Client: The target is competence protein ComFB: MDFTSIHNYYEHLVIDYLQTDVIPRVNNKSGVEDRSTDFFLDVACYALSKLPSRYMRHEIDMAFYMEQDERIQMVSVVKKTVDEAVEFITENFNKDERYE

The starting antibody Fv is: VH: EVQLVESGGGLVQPGGSLRLSCAASGFTIKYYPMNWVRQAPGKGLEWVGEIKGELLGSTTHYAESVKGRFTISRDDSKNSLYLQMNSLKTEDTAVYYCARFLKGGVPEFYSEYNDVPWGQGTTVTVSS VL: DIVMTQTPLSLSVTPGQPASISCKSSQSLLDILGLTNLNWVLQKPGQSPQRLIYEVSYRDSGVPDRFSGSGSGTDFTLKISRVEAEDVGVYYCMQSLKGRTFGQGTKLEIK

Computed backbone of the complex, before any changes:
């Protein structure tokens, strides 16, 4: 039995959002040291704990089972939830040594 | 400003080894997928391989033509990407570029995703 | 491996006229996020390559709006509405679903 074919779309969306927008926005500030990988992993964990689950077994299931409106809404929820997670971790754990 | 600078190219005999370097500035290399792409003289572009960002476990993937002979690595302390090339063949003669991403992300997420720098390249010649 | 096939391989265009480049993939480029992993890359004479378009139709920053991408499934097109002298170079489509694969390239020249 192979569970590696099971995917949570929210995990994929969160990782993509972190890489393409959040990390560049947070880390590429002049005069401020970059946040570590631990910071972004904790952001991801916090955000995923607040996101619902959307599991699928195969990439082709995307073409058969997901409406375009659902994907657009999932994207919107991910942006909001991850941005809130960044604020939360920053405001409550900013001095954690592992984030530097 | 985001910049990539390749180095380490040169003349090598078939069967030899060479290590290419790509120094990154303006961004922290370990968070981004990084790629090697080559171009043989007078030919088109050919993807060599990638290393994914640290959030995706820094996993590597290679074109079939180089699999088992080439290894991509990253040194976070030097903000640098490397390509170790072993068992070189004359077919490996090319200009080698490093590049960030190559693939697009979810367009609604990334307003700056369209800044995908390529280096100027470093030349590898494999010849007797 | 995903094979990318471009046509034509060479294109000679009078300035101000349109140009069209076709790219066909050997399989669908749709991923789990609902994105189609088709990109266009330009290499101008004597320069390093640069990406023009990602996810079929999205232009990178600084790319003029006379460049447009379209397509779905396995058939894709890059159009230049009015070719200018600065547009000369070799255009590659590139899939980014499984590894990366470039098409053969289309050399654009000015008549």
């Amino acid at each position: 039995m192979d569970f590696t074919s099971i995917h949570n779309y929210y995990e994929h969306l969160v990782i993509d959002y972190l890489q393409t927008d959040v990390i560049p926005r947070v880390n590429n500030k002049s005069g401020v040291e970059d946040r570590s990988t631990d910071f972004f992993l904790d952001v991801a964990c916090y955000a995923l704990s607040k996101l619902p689950s959307r599991y699928m077994r195969h990439e082709i299931d995307m073409a058969f089972y997901m409406e375009q409106d659902e994907r657009i809404q999932m994207v919107s929820v991910v942006k909001k939830t991850v941005d809130e997670a960044v604020e939360f971790i920053t405001e409550n754990f900013n001095k954690d040594e592992r984030y530097e | 400003e985001v910049q990539l600078v390749e180095s380490g190219g040169g003349l090598v005999q078939p069967g030899g080894s060479l290590r290419l370097s790509c120094a990154a500035s303006g961004f922290t290399i370990k968070y981004y997928p990084m790629n090697w792409v080559r171009q043989a003289p007078g030919k088109g572009l050919e993807w060599v391989g990638e290393i994914k960002g640290e959030l995706l476990g820094s996993t590597t993937h290679y074109a079939e033509s180089v699999k088992g002979r080439f290894t991509i690595s990253r040194d976070d302390s030097k903000n640098s990407l490397y390509l170790q090339m072993n068992s070189l063949k004359t077919e490996d003669t090319a200009v080698y570029y490093c590049a960030r991403f190559l693939k697009g992300g979810v367009p609604e997420f990334y307003s700056e995703y369209n800044d995908v720098p390529w280096g100027q390249g470093t030349t590898v010649t494999v010849s007797s | 491996d995903i094979v990318m096939t471009q046509t034509p391989l060479s294109l000679s265009v009078t300035p101000g006229q349109p140009a069209s480049i076709s790219c066909k993939s050997s399989q669908s480029l749709l991923d789990i996020l609902g994105l189609t992993n088709l990109n266009w890359v330009l290499q101008k004479p004597g320069q390093s390559p640069q990406r023009l378009i990602y996810e079929v139709s999205y232009r990178d920053s600084g790319v003029p709006d006379r460049f447009s991408g379209s397509g779905s499934g396995t058939d894709f097109t890059l159009k230049i509405s009015r070719v200018e002298a600065e547009d000369v170079g070799v255009y590659y489509c590139m899939q980014s679903l499984k590894g990366r694969t470039f098409g053969q390239g289309t050399k654009l020249e000015i008549k």

Consultant: All structures and binding outcomes here are computed predictions, not measurements.

Client: Numbering each chain sequentially, is heavy-chain V106→K a stronger or weaker binder than the start?

Consultant: Far weaker, by prediction. This CDR-H3 valine rests against target D16 and hydrogen-bonds to it through the backbone. With lysine, no reliable complex emerges. A positive charge might seem suited to an aspartate, but the site probably needs something compact.

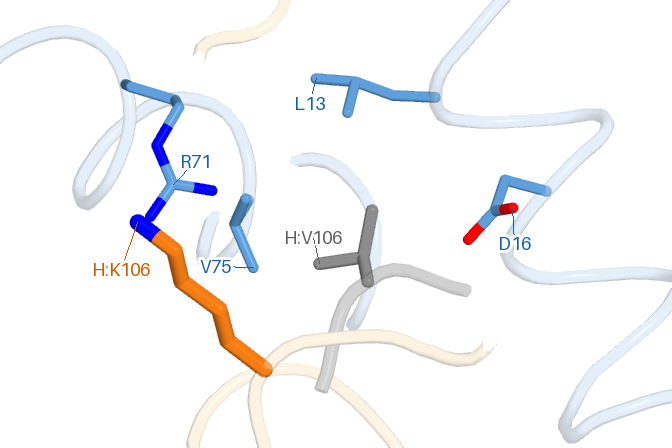
Heavy-chain V106→K is overlaid on the earlier pose, with the old side chain gray, the new one orange and target L13, D16, R71 and V75 blue. Each close-up shows one of several predicted models, with close polar atoms joined by dashes; only those that persist from model to model count as bonds in the text.

Client: How does heavy-chain Y110→F stack up against the incumbent, still the starting design?

Consultant: Far behind in predicted binding. The CDR-H3 tyrosine only grazes target D21, yet phenylalanine leaves the antibody's placement uncertain. The missing hydroxyl may serve a polar interaction or support the loop, though so light a contact doesn't explain so large a loss.

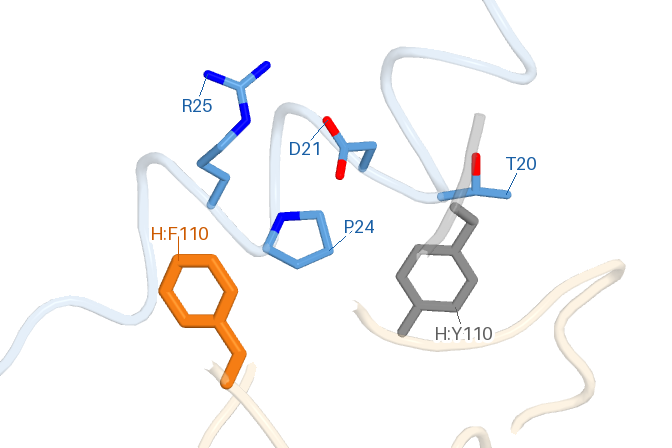
Heavy-chain Y110→F is overlaid on the earlier pose beside target T20, D21, P24 and R25.

Client: Is heavy-chain Y113→R likely to strengthen binding?

Consultant: No, it is predicted to be neutral. Neither residue at this CDR-H3 position keeps a consistent contact with the target, which may be why the charge is tolerated. Heavy-chain L55 loses its contact with target L18 at no evident cost. The tyrosine stays.

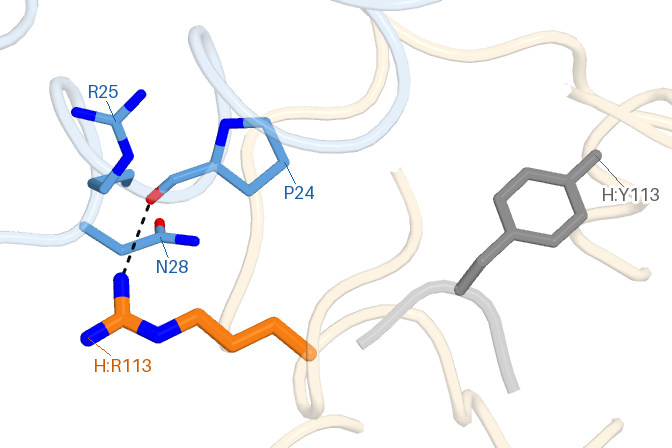
Heavy-chain Y113→R appears near target P24, R25 and N28, with the old binder overlaid on the new pose.

Client: Is the interaction likely to be reinforced by light-chain G34→A?

Consultant: No, the modelled interaction is left about as it is. The CDR-L1 glycine brushes target M62, while alanine brushes target M66. Light-chain I32 gains a backbone hydrogen bond to target Y9, but no clear advantage follows, and the glycine is kept.

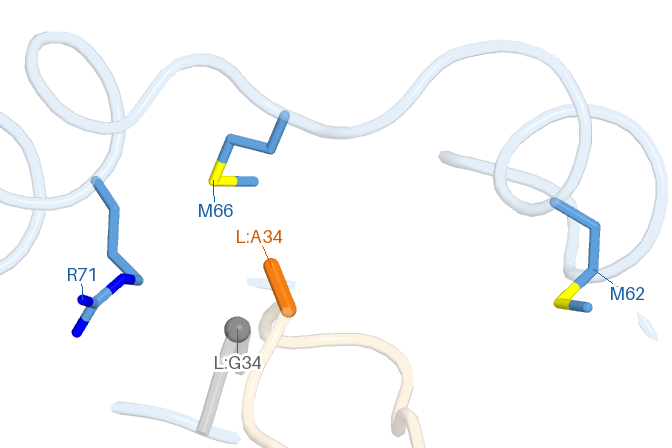
Light-chain G34→A is shown with target M62, M66 and R71.

Client: Does heavy-chain F109→Y reduce how well the binder holds on?

Consultant: Yes, the predicted hold is greatly reduced. The CDR-H3 phenylalanine nestles among target L13, D16, Y17, V75, V78 and K79, a largely nonpolar pocket between helices. The tyrosine variant finds no convincing fit, plausibly because its hydroxyl is crowded or buried without a partner.

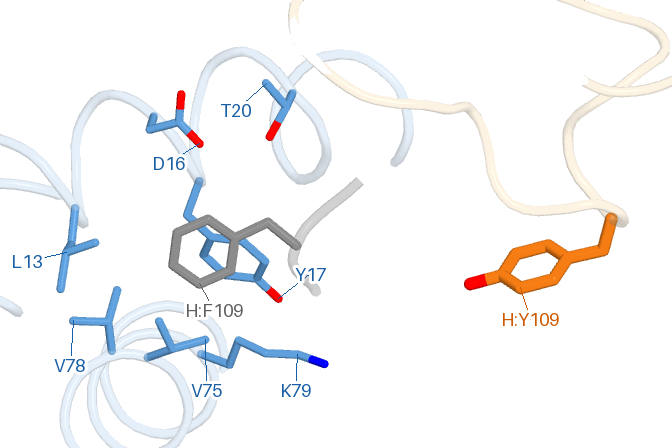
Heavy-chain F109→Y is overlaid on the earlier pose among target L13, D16, Y17, T20, V75, V78 and K79.

Client: Can heavy-chain G105→K out-bind the incumbent?

Consultant: No, it is predicted to fall far short. Glycine lies just within reach of target D16, and the lysine variant cannot be placed with confidence. This stretch of CDR-H3 may depend on glycine's small size or backbone freedom. As at heavy-chain 106, a nearby acid is not enough to make lysine suitable.

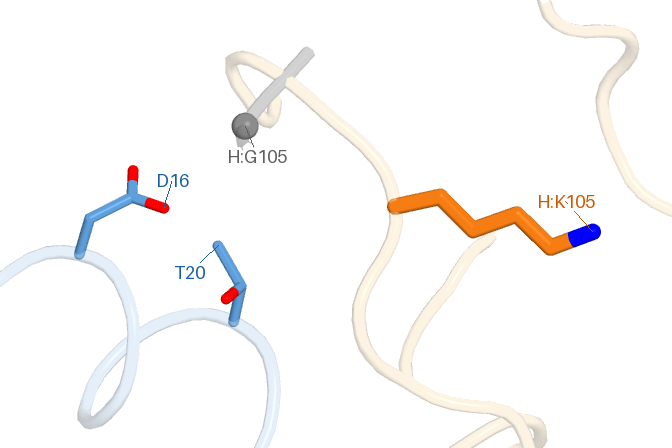
Heavy-chain G105→K is overlaid on the earlier pose beside target D16 and T20.

Client: Is heavy-chain Y113→S stronger or weaker than the incumbent?

Consultant: Neither, its computed binding is about on par. Serine, like tyrosine, makes no lasting target contact. Together with the arginine result, this suggests a permissive position in the starting design, which remains the incumbent.

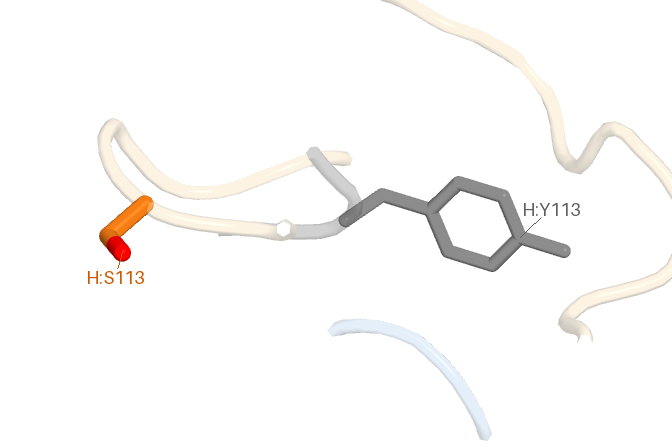
Heavy-chain Y113→S is shown with the old binder overlaid on the new pose and no target residue close enough to draw.

Client: How does heavy-chain F109→W compare on binding?

Consultant: It is predicted to be far behind. Where phenylalanine fits between the target helices bearing Y17 and V78, tryptophan yields no dependable arrangement. Being aromatic is apparently not enough, and the double ring is probably too bulky or the wrong shape.

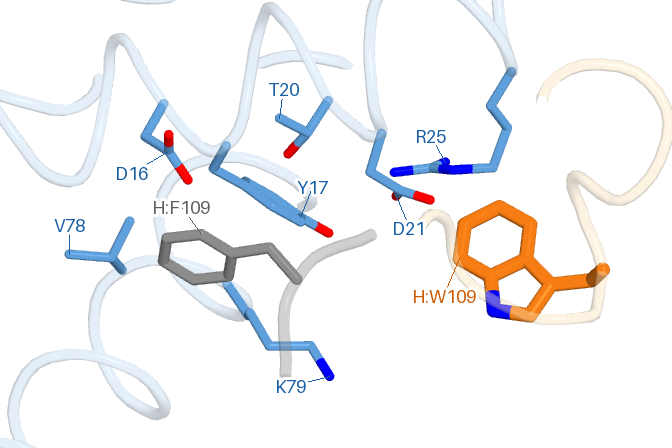
Heavy-chain F109→W is overlaid on the earlier pose among target D16, Y17, T20, D21, R25, V78 and K79.

Client: Is heavy-chain Y32→L likely to strengthen binding?

Consultant: Yes, stronger binding is expected. In CDR-H1, leucine leans on target P24 as tyrosine does. The new contacts are in CDR-H3, where heavy-chain F109 reaches target T20 and heavy-chain S111 hydrogen-bonds to target D21. The smaller side chain may let the loops settle better along the helix. This variant becomes the incumbent.

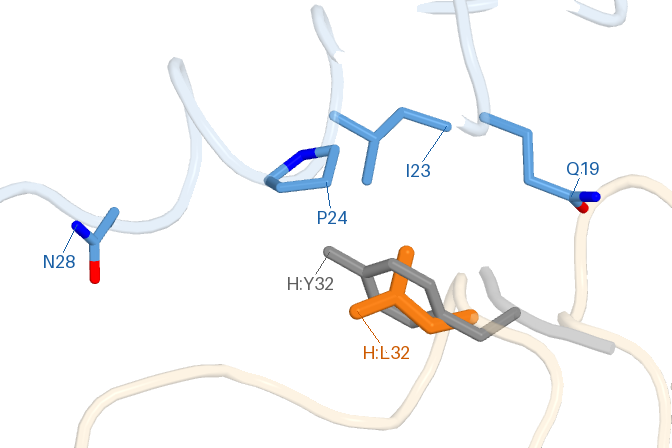
Heavy-chain Y32→L is shown with target Q19, I23, P24 and N28.

Client: Would heavy-chain L56→Y reinforce the interaction?

Consultant: No, the prediction leaves it much the same. Either CDR-H2 residue lies against target I15, so both seem to offer that nonpolar side chain an adequate surface. Heavy-chain Y110 loses contact with target T20, and the change is not carried forward.

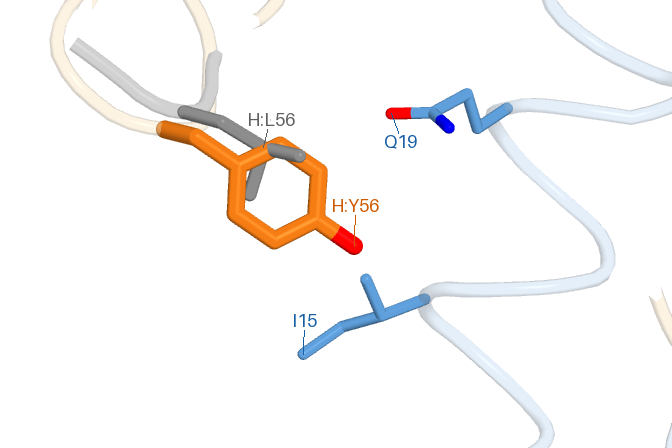
Heavy-chain L56→Y is shown with target I15 and Q19.

Client: Does heavy-chain Y31→L loosen the binder's hold?

Consultant: No, the modelled hold becomes firmer. The CDR-H1 tyrosine contacts target I23, S36 and T37 and hydrogen-bonds to the target backbone at R35 and T37. Leucine gives up those bonds but stays against I23 and T37. Elsewhere, light-chain L33 gains a backbone hydrogen bond to target R71, while heavy-chain F109 loses target T20. A compact nonpolar fit may be worth more here than the tyrosine's hydrogen bonds. The change joins heavy-chain Y32→L in the incumbent.

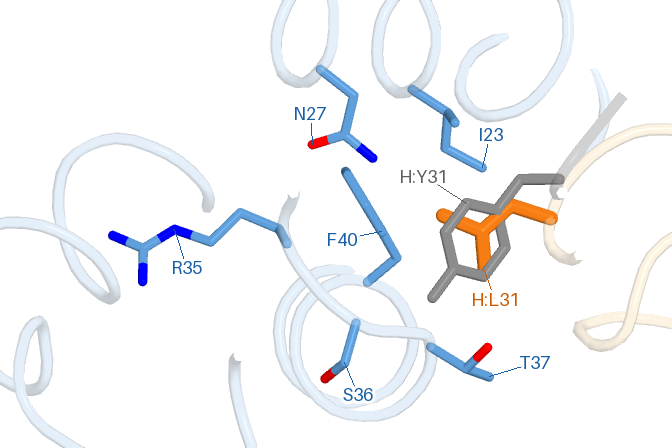
Heavy-chain Y31→L is shown with target I23, N27, R35, S36, T37 and F40.

Client: Can heavy-chain R100→V out-bind that incumbent?

Consultant: No, its predicted binding falls far short. The arginine, at the base of CDR-H3, only skims target P24, and valine has no stable contact. CDR-H1 also loses ground: heavy-chain T28 drops its hydrogen bond to target D34, and heavy-chain L31 and L32 part from target T37 and Q19, respectively. The arginine may therefore help position the neighbouring loop, and it stays.

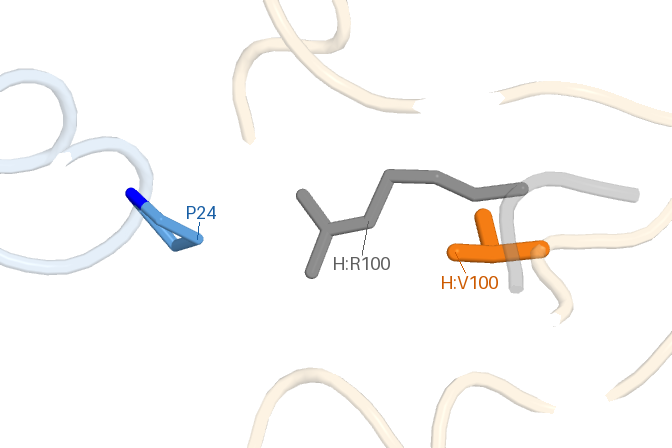
Heavy-chain R100→V is shown with target P24.

Client: Is light-chain I32→V a stronger or weaker binder?

Consultant: Neither, it is predicted to be on par with the incumbent. The CDR-L1 isoleucine touches target H7, H12 and H58, while the shorter valine keeps H7 and H12. The backbone hydrogen bond from light-chain L33 to target R71 also goes. Neither loss seems decisive, but isoleucine is retained.

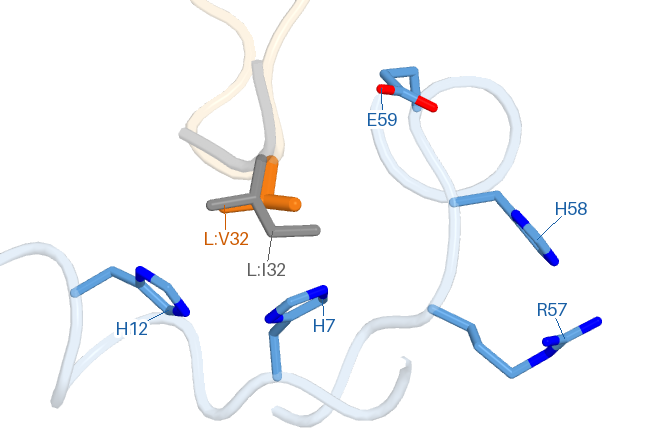
Light-chain I32→V is shown with target H7, H12, R57, H58 and E59.

Client: How does light-chain L35→Y stack up?

Consultant: Roughly level in computed binding. The CDR-L1 leucine scarcely reaches target R71, whereas tyrosine lies against it, and heavy-chain F109 regains target T20. However, heavy-chain E108 loses its salt bridge to target R71, and light-chain I32 and L33 lose target H58 and D16, respectively. The gains and losses may cancel, and the incumbent stands.

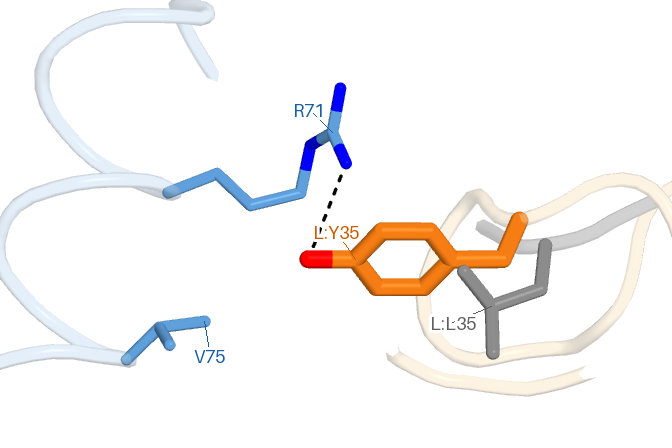
Light-chain L35→Y is shown with target R71 and V75.

Client: Is heavy-chain F109→D likely to improve binding?

Consultant: No, it is expected to weaken it severely. Aspartate removes the ring that sits among target L13, Y17, V75 and V78, and no trustworthy bound structure results. It would presumably underfill the pocket while bringing a negative charge close to target D16. Phenylalanine stays.

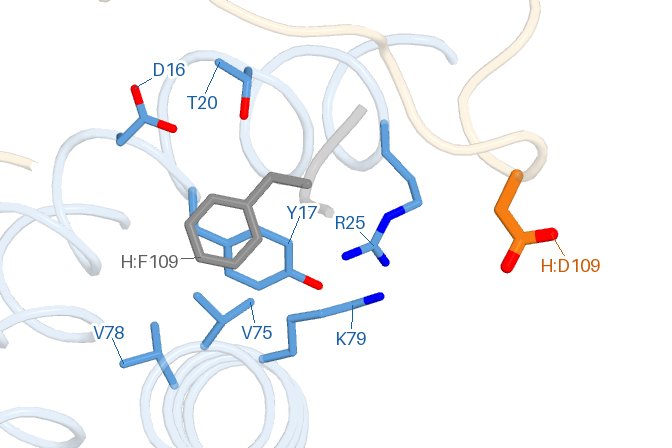
Heavy-chain F109→D is overlaid on the earlier pose among target D16, Y17, T20, R25, V75, V78 and K79.

Client: Is the interaction likely to be reinforced by heavy-chain N114→S?

Consultant: Yes, it is predicted to be reinforced. Both CDR-H3 residues touch target T20 and hydrogen-bond to its backbone. With serine, heavy-chain F109 regains target T20, although heavy-chain E108 loses its salt bridge to target R71. Keeping the bond with a shorter side chain may let the loop sit closer, though the contacts don't settle the cause. The change is kept.

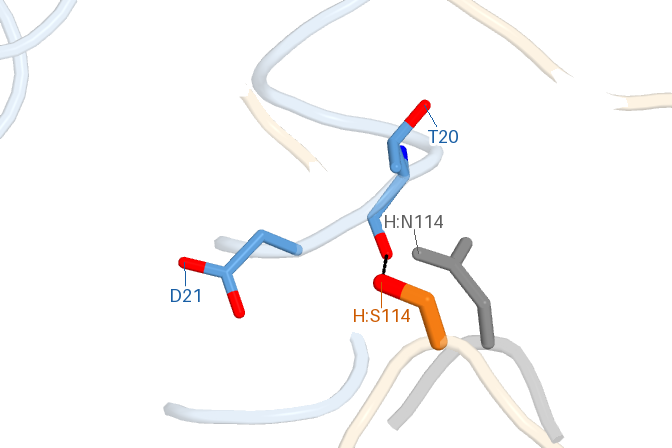
Heavy-chain N114→S is shown with target T20 and D21.

Client: Which design ranks highest overall?

Consultant: The variant with heavy-chain Y31→L + Y32→L + N114→S. Its predicted binding is far better than the start's, and its interface is modelled with confidence. Its sequence is: VH: EVQLVESGGGLVQPGGSLRLSCAASGFTIKLLPMNWVRQAPGKGLEWVGEIKGELLGSTTHYAESVKGRFTISRDDSKNSLYLQMNSLKTEDTAVYYCARFLKGGVPEFYSEYSDVPWGQGTTVTVSS VL: DIVMTQTPLSLSVTPGQPASISCKSSQSLLDILGLTNLNWVLQKPGQSPQRLIYEVSYRDSGVPDRFSGSGSGTDFTLKISRVEAEDVGVYYCMQSLKGRTFGQGTKLEIK

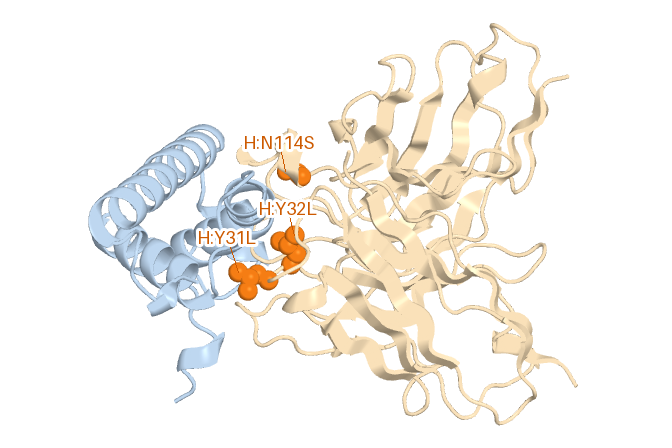
The whole final complex is shown with the target pale blue, the binder pale orange and the side chains that differ from the start as orange spheres.

Client: What does this target want from a binder?

Consultant: The predictions favor phenylalanine at heavy-chain 109, seated among target L13, D16, Y17, T20, V75 and V78. Around it, heavy-chain V106 and E108 make backbone hydrogen bonds to target D16 and K79, while the small polar heavy-chain S111 and S114 bond to target D21 and T20.

They also favor leucine over tyrosine at heavy-chain 31 and 32. Together with heavy-chain L55, these cover the mostly nonpolar patch of target I23, T37, F40 and L41, flanked by hydrogen bonds from heavy-chain T28 and E54 to target D34 and T37. Light-chain I32 and L33 add aliphatic packing around target H12, and valine serves about as well at 32.

The changes tried at heavy-chain 56 and 113 and light-chain 34 and 35 make little predicted difference, although heavy-chain Y113 does meet target P24, R25 and N28 in the final complex. The predictions argue against tyrosine, tryptophan or aspartate at heavy-chain 109 and against lysine at heavy-chain 105 or 106. They also favor keeping heavy-chain R100 and Y110, since a residue with little target contact is not necessarily free to change.